Biochemist: What is the target, and where does the binder sit?

Structural biologist: It is a DUF1684 domain-containing protein from Spirosomataceae. A nanobody covers a patch of strands and neighbouring loops. All structures and binding effects here are computed, not measured.

Biochemist: Here are the sequences, with the nanobody numbered sequentially rather than by an antibody scheme.

Target: MNQQDFNSETLENRESYKNNMLKMEQSPVAEISNFNDFRYFDPKEKWKMFVDFESSPSEETFPMVMTDQSISAIKMAGYAIFTIEDKEYRLMLFDEGEHYLLPFTDGTNGEETYGGGRYINVEKTSNNKLMIDFNEAHNFYCVYNVAFVCPVPPSENDVEARIDAGEKVLFLK

Starting nanobody: QVQLVETGGGLVQPGGSLRLSCTASGFRPRFPVMTWYRQAPGKQRELVAVIFIADGATNYTDSVRGRFTISRDNTKNMVYLQMNSLKPEDTAVYYCNVNNSLSWGQGTQVTVSS

Predicted complex (target, then binder):
């Protein structure tokens, strides 16, 4: 895939995400006055990665502190294993049914991106590989509407590098 | 690597007070979610208190609400748990955590006994 095709595909995915968000019955953006669109970094092919996957036992759960200060037992999916700038990462993935959730933090948080981190919805796999596309990173719903309850990214899911891809802050915090 | 060190535990009589401290290092995000847990012998570790640094929101388990206060020194990587009106039921090893870390410190023992 050349750069132009990658950019077009990413922009199409972003438009689809916005449209789905606007169609939701209880959309997280429904209470935002004059909402037009989310804000993004430009697409960057280097941030779409095919990585190793280590699955967890099917019944394993993690006691997760949530954004409403509750604790929920969240189903583990396993770990995404990859290298960025000569550092190996082993990020926790959670099973939300139709997809895996990758909650993460990186060097952009509190500057270009929300200080609490971001999510990626990861397509499930039947083998030991996953596609992680940081261009698809998005804010938690609870960033836009406090009525939503969202997992807080684990400390293990912190990437030391600046991942300048995906959704940026809509409002300064 | 996140590293957590708890201090400030001890032996205290019912009704007494203790202040626990937690030093978190190896943590990079600016607006952590910081927690205190406790574990009594033969029991599972349970949440005691949580603070969201981003907006200062706090929450407590019902058994300590009004008696314990979680706080952070913004100029230091330190989290505190002020424990007042201590009861024998508060006897446990107390642990802190940051952003749902899999890393745990050794904890600090609190014993409330006459």
């Amino acid at each position: 895939m050349n750069q132009q095709d990658f950019n077009s595909e990413t922009l199409e995915n972003r438009e689809s995400y916005k449209n789905n968000m606007l169609k939701m019955e209880q959309s997280p953006v429904a209470e935002i006055s004059n909402f037009n669109d989310f804000r993004y970094f430009d697409p960057k092919e280097k941030w779409k990665m095919f990585v190793d996957f280590e699955s967890s036992p099917s019944e394993e759960t993690f006691p997760m502190v949530m954004t409403d200060q509750s604790i929920s037992a969240i189903k583990m999916a396993g770990y995404a294993i990859f290298t960025i700038e000569d550092k190996e990462y082993r990020l926790m993935l959670f099973d939300e049914g139709e997809h895996y959730l990758l909650p993460f933090t990186d060097g952009t948080n509190g500057e270009e991106t929300y200080g609490g981190g971001r999510y990626i919805n990861v397509e499930k796999t039947s083998n030991n590989k996953l596609m992680i596309d940081f261009n698809e990173a998005h804010n938690f719903y609870c960033v836009y509407n406090v009525a939503f309850v969202c997992p807080v990214p684990p400390s293990e899911n912190d990437v030391e590098a600046r991942i300048d891809a995906g959704e940026k802050v809509l409002f300064l915090k | 690597q996140v590293q957590l060190v708890e201090t400030g535990g001890g032996l205290v009589q019912p009704g007494g007070s203790l202040r626990l401290s937690c030093t978190a290092s190896g943590f990079r995000p600016r607006f952590p979610v910081m927690t205190w847990y406790r574990q009594a012998p033969g029991k599972q570790r349970e949440l005691v208190a949580v603070i969201f640094i981003a907006d200062g929101a706090t929450n407590y388990t019902d058994s300590v609400r009004g008696r314990f206060t979680i706080s952070r020194d913004n100029t230091k990587n330190m989290v505190y748990l002020q424990m007042n009106s201590l009861k024998p039921e508060d006897t446990a090893v107390y642990y802190c955590n940051v952003n749902n870390s899999l890393s745990w410190g050794q904890g600090t023992q609190v014993t409330v006994s006459s």

Each trial is compared with the baseline, the best design so far. The first swap is F to L at position 27 in CDR1, where the ring rests against target S155. Is that likely to strengthen binding?

Structural biologist: No, it probably weakens it. Leucine makes no lasting contact, binder R28 loses its salt bridge to target E160, and binder P29 leaves target D158. The ring may help position this loop.

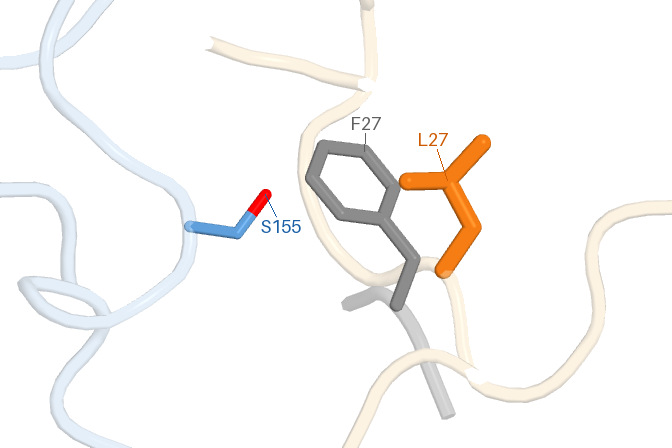
F to L at position 27 near target S155, with the old side chain gray, the new one orange and target residues blue. Each close-up shows one of several predicted models, with close polar atoms joined by dashes; the description keeps to bonds found in a majority of the models.

Biochemist: Take A to V at position 57 in CDR2 with S to T at position 101 in CDR3. The alanine grazes target Q69, and the serine hydrogen-bonds to target E156. True or false: this variant would outperform the baseline.

Structural biologist: False, it is predicted to underperform. Both contacts persist, so they don't explain the loss.

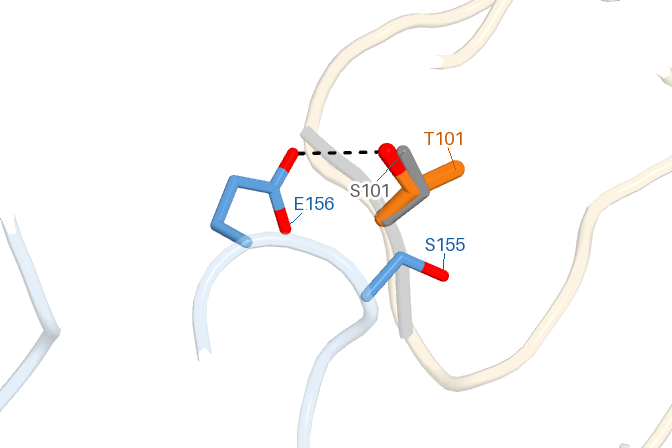
S to T at position 101, with target S155 and E156.

Biochemist: In CDR2, consider F to M at position 52 with A to E at position 54. The phenylalanine lies against target T67, Q69 and V152, while the alanine has no stable partner. Is this variant a stronger binder?

Structural biologist: Yes, it is predicted to be stronger, and becomes the baseline. M52 keeps T67 and Q69, and E54 hydrogen-bonds to target Y114. Binder F31 gains target Y114 and G116, and binder T35 gains target V65, although the F27 contact and the R28 bridge to E160 go. Reaching Y114 may help, but neither swap is tested alone.

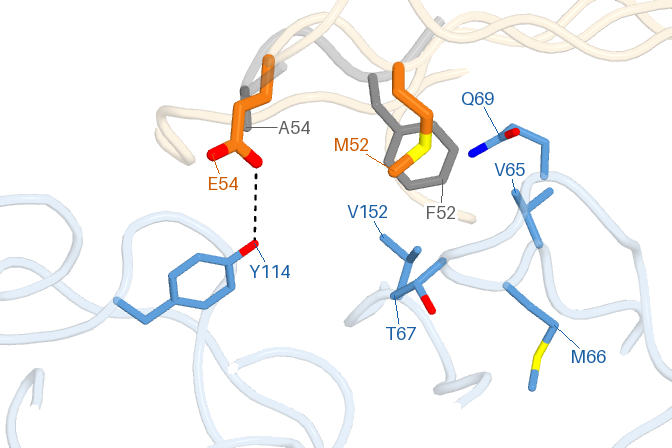
F to M at position 52 and A to E at position 54, with target T67, Q69, Y114 and V152.

Biochemist: In CDR3, take V to S at position 98 with L to E at position 102. The valine's backbone bonds to target S155. The leucine nestles against target F62, M92 and E156, and its backbone bonds to E156. Is the pair likely to strengthen binding?

Structural biologist: No, it probably weakens it greatly, and no reliable docking emerges. A carboxylate seems ill suited to hydrophobic neighbours and acidic E156, though the serine may contribute too.

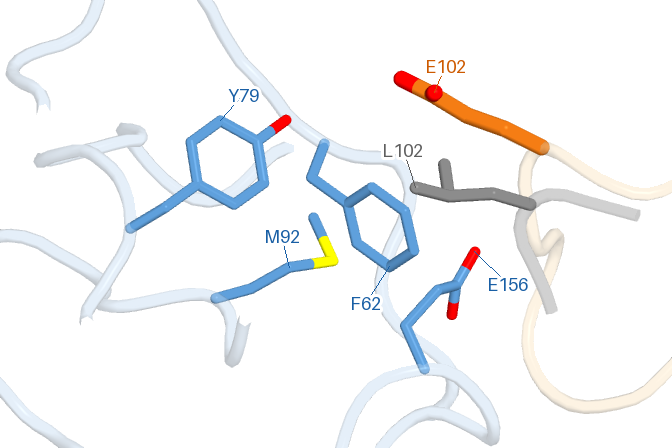
L to E at position 102, with target F62, M92 and E156.

Biochemist: Consider V to Q at position 50 in CDR2 with N to L at position 100 in CDR3. The valine touches target Q69. The asparagine fits against target F62, M64, V65 and P154, and hydrogen-bonds to the backbone of V65 and V152. True or false: this would beat the baseline.

Structural biologist: False, it is expected to fall far short, with no dependable placement. Leucine's side chain cannot hydrogen-bond, a plausible cause, though the glutamine could share the blame.

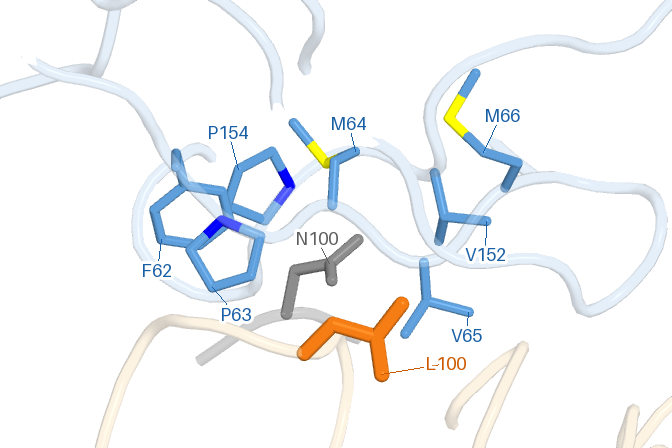
N to L at position 100, overlaid on the earlier pose, with target F62, M64, V65 and V152.

Biochemist: What about N to P at position 99? This CDR3 residue touches target V152 and S155, pairing backbone to backbone with S155. Is the variant stronger?

Structural biologist: No, it is predicted to be far weaker, and its position on the target becomes uncertain. Proline lacks a backbone NH and restricts the loop, which could disrupt that pairing.

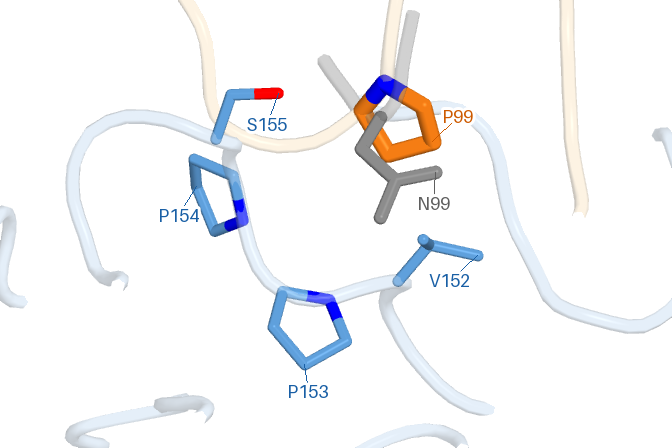
N to P at position 99, overlaid on the earlier pose, with target V152 and S155.

Biochemist: Take N to I at position 100 alone, where asparagine bonds to the backbone of target V65 and V152. Is that likely to strengthen binding?

Structural biologist: No, it probably weakens it severely, leaving no convincing complex. Despite its hydrophobic lining, this pocket seems to need a partner for its backbone groups.

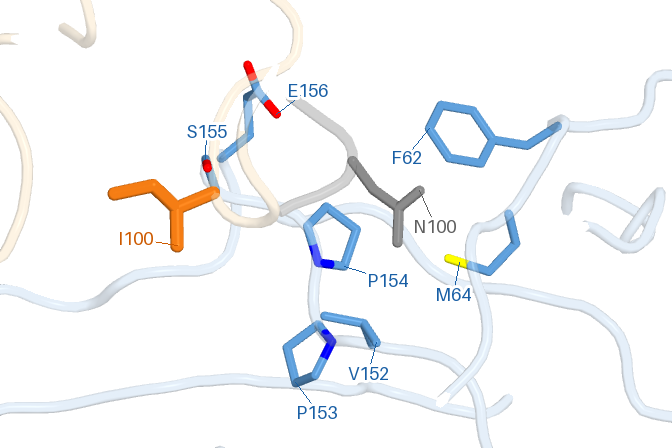
N to I at position 100, overlaid on the earlier pose, with target F62, M64, V152 and P154.

Biochemist: Consider R to H at position 28 in CDR1 with E to Y at position 54. The arginine lies along target D158 and E160, forming a salt bridge with D158, and the glutamate bonds to target Y114. True or false: this would outperform the baseline.

Structural biologist: False, it is predicted to underperform. H28 only brushes the two acids, and Y54 just skims target Y114 and K173. Binder R30 and F31 also lose contacts, while F27 and N99 gain some. Losing either the salt bridge or the hydrogen bond could explain it.

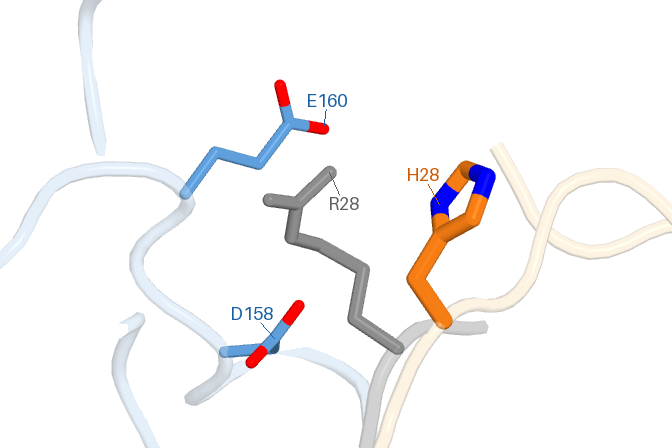
R to H at position 28, with target D158 and E160.

Biochemist: And N to F at position 100, in the pocket formed by target F62, M64, V65 and P154? Is that variant stronger?

Structural biologist: No, it is predicted to be much weaker and finds no trustworthy fit. The ring is probably too bulky, and cannot replace the amide's hydrogen bonds.

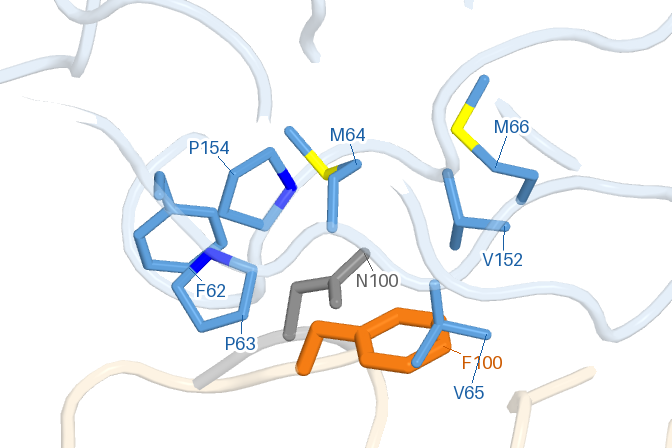
N to F at position 100, overlaid on the earlier pose, with target F62, M64, V65 and P154.

Biochemist: In CDR1, take P to I at position 32, where proline has no consistent target contact. Is that likely to strengthen binding?

Structural biologist: Yes, likely, and it joins the baseline. Isoleucine settles against target G116 and V152, plausibly covering unused nonpolar surface. The loop's contacts shift too: binder F27 regains target S155, V33 reaches target V65, R30 trades target G110 for G115, and P29 leaves target T105.

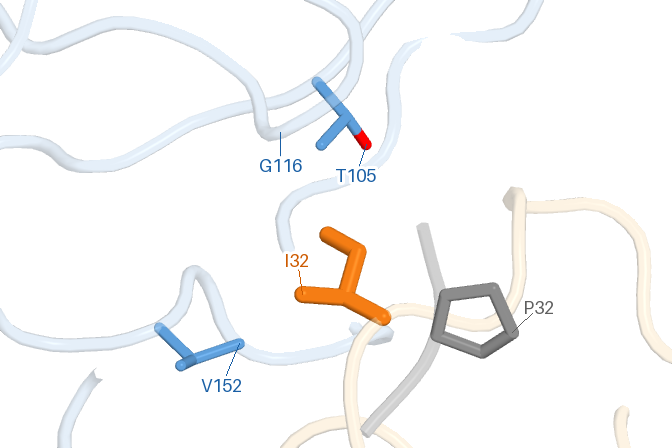
P to I at position 32, with target T105, G116 and V152.

Biochemist: Next door is V to L at position 33, where valine touches target V65 and V152. True or false: this would beat the baseline.

Structural biologist: False, the two are predicted to roughly tie, so valine stays. Leucine touches the same pair, suggesting that the extra carbon adds little.

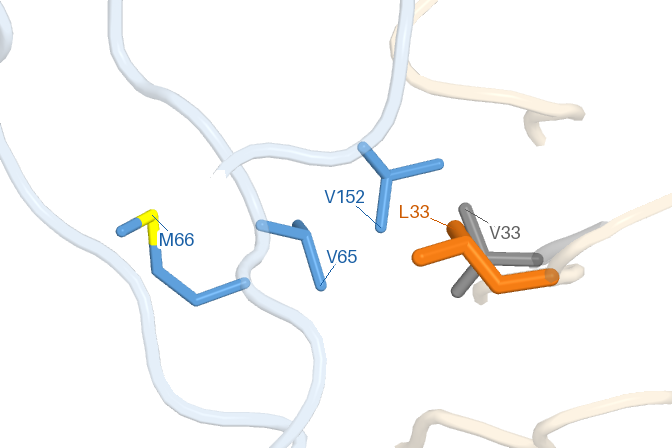
V to L at position 33, with target V65 and V152.

Biochemist: What about A to P at position 57, where alanine grazes target Q69? Is that variant stronger?

Structural biologist: No, it is predicted to be weaker. Proline still only grazes Q69. Target S155 loses binder F27 and S101 as partners but gains the V98 backbone. Proline may strain CDR2, though the local contacts don't show why.

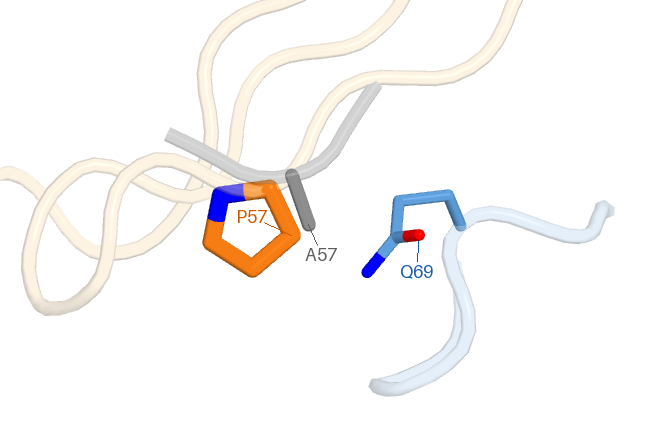
A to P at position 57, with target Q69.

Biochemist: Take S to V at position 101, where serine now hydrogen-bonds to target S155 and E156. Is that likely to strengthen binding?

Structural biologist: No, it probably weakens it sharply. Valine leans on S155 and makes neither bond. The similarly shaped threonine keeps the E156 bond in its paired trial, so the hydroxyl appears important.

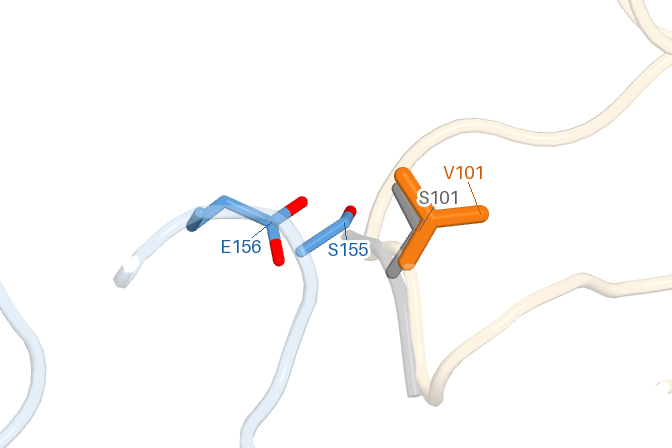
S to V at position 101, with target S155 and E156.

Biochemist: In CDR2, consider G to D at position 56, which has no steady partner on the target. True or false: this would outperform the baseline.

Structural biologist: True, it is predicted to outperform it and is carried forward. Aspartate makes no steady contact either, so the interface offers no explanation.

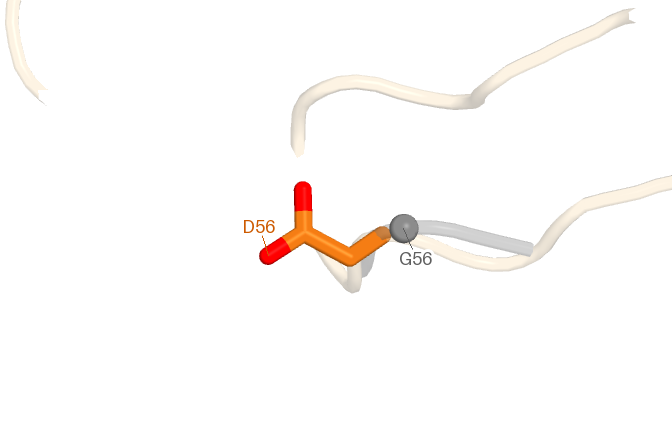
G to D at position 56, with no target residue close enough to draw.

Biochemist: What about N to Q at position 100, where asparagine touches target F62, M64, V65 and P154 and bonds to the target backbone? Is that stronger?

Structural biologist: No, it is predicted to be far weaker. Glutamine keeps the bonds to V65 and V152 but loses F62 and M64, and binder R30, V33 and T35 lose contacts. The longer side chain probably spoils the fit, so an amide alone seems insufficient.

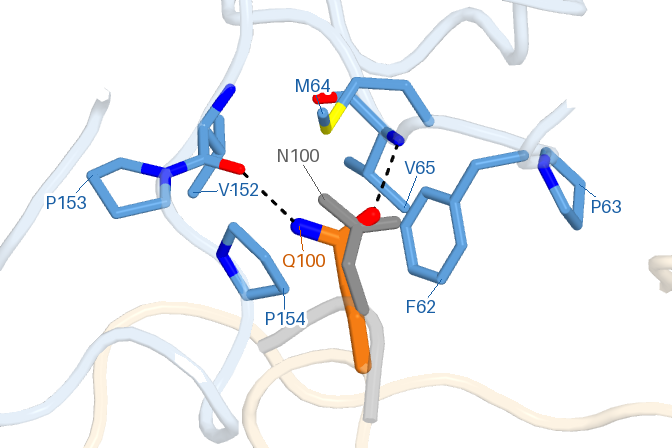
N to Q at position 100, with target F62, M64, V65 and V152.

Biochemist: Take R to S at position 28 with V to I at position 33. The arginine bridges to target D158, touches E160 and bonds to the V159 backbone, while the valine touches target V152. Is the pair likely to strengthen binding?

Structural biologist: No, it probably weakens it. S28 only hydrogen-bonds to E160. I33 adds target V65, but binder R30 and T35 lose contacts. The missing positive charge is my suspect, though neither swap is isolated.

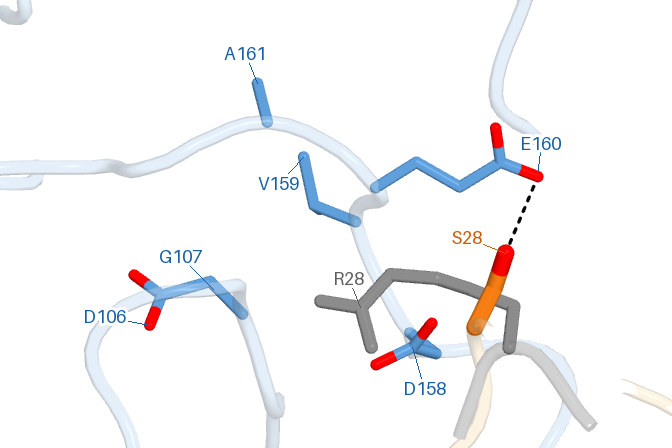
R to S at position 28, with target D158, V159 and E160.

Biochemist: Consider N to G at position 100, where asparagine spans target V65 and V152. True or false: this would beat the baseline.

Structural biologist: False, it is expected to do far worse, with no credible docking. Glycine presumably leaves the pocket empty and the loop looser.

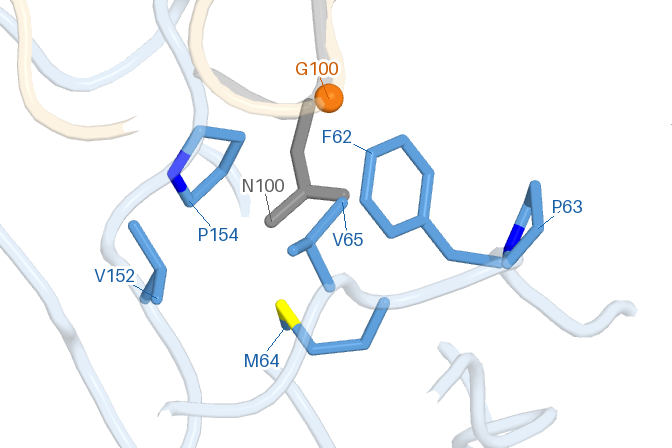
N to G at position 100, overlaid on the earlier pose, with target F62, M64, V65 and V152.

Biochemist: Which design comes out best?

Structural biologist: The one carrying I32, M52, E54 and D56. It is predicted to bind far better than the start, with a confidently modelled interface.

Final nanobody: QVQLVETGGGLVQPGGSLRLSCTASGFRPRFIVMTWYRQAPGKQRELVAVIMIEDDATNYTDSVRGRFTISRDNTKNMVYLQMNSLKPEDTAVYYCNVNNSLSWGQGTQVTVSS

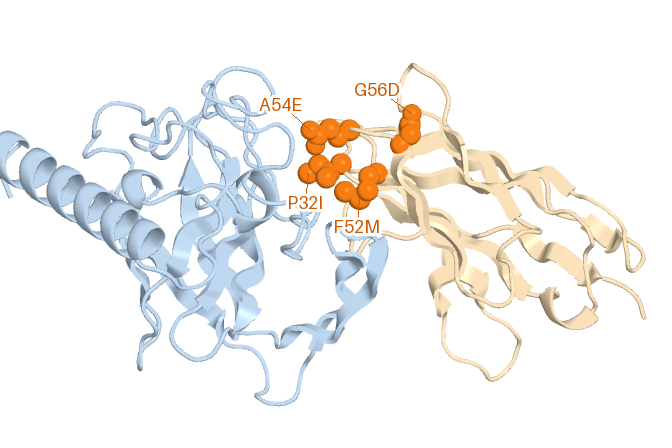
The final complex, with the target pale blue, the binder pale orange and changed side chains as orange spheres.

Biochemist: So what does this target want from a binder?

Structural biologist: The predictions favor an interface anchored by CDR3. Position 100 needs asparagine, whose short amide fits the pocket and bonds to the backbone of target V65 and V152. Position 99 should keep its backbone pairing with target S155, and position 101 a hydroxyl for target E156. Leucine at 102 suits target F62 and M92, though that evidence comes from a paired swap.

Around this core, they favor phenylalanine at 27, isoleucine at 32, and valine or leucine at 33 against target V152. Paired swaps support arginine at 28 facing target D158, and methionine at 52 together with glutamate at 54, which reaches target Y114. Aspartate at 56 helps for unclear reasons.

They argue against proline at 57 or 99, valine at 101, probably an acid at 102, and above all replacing the asparagine at 100.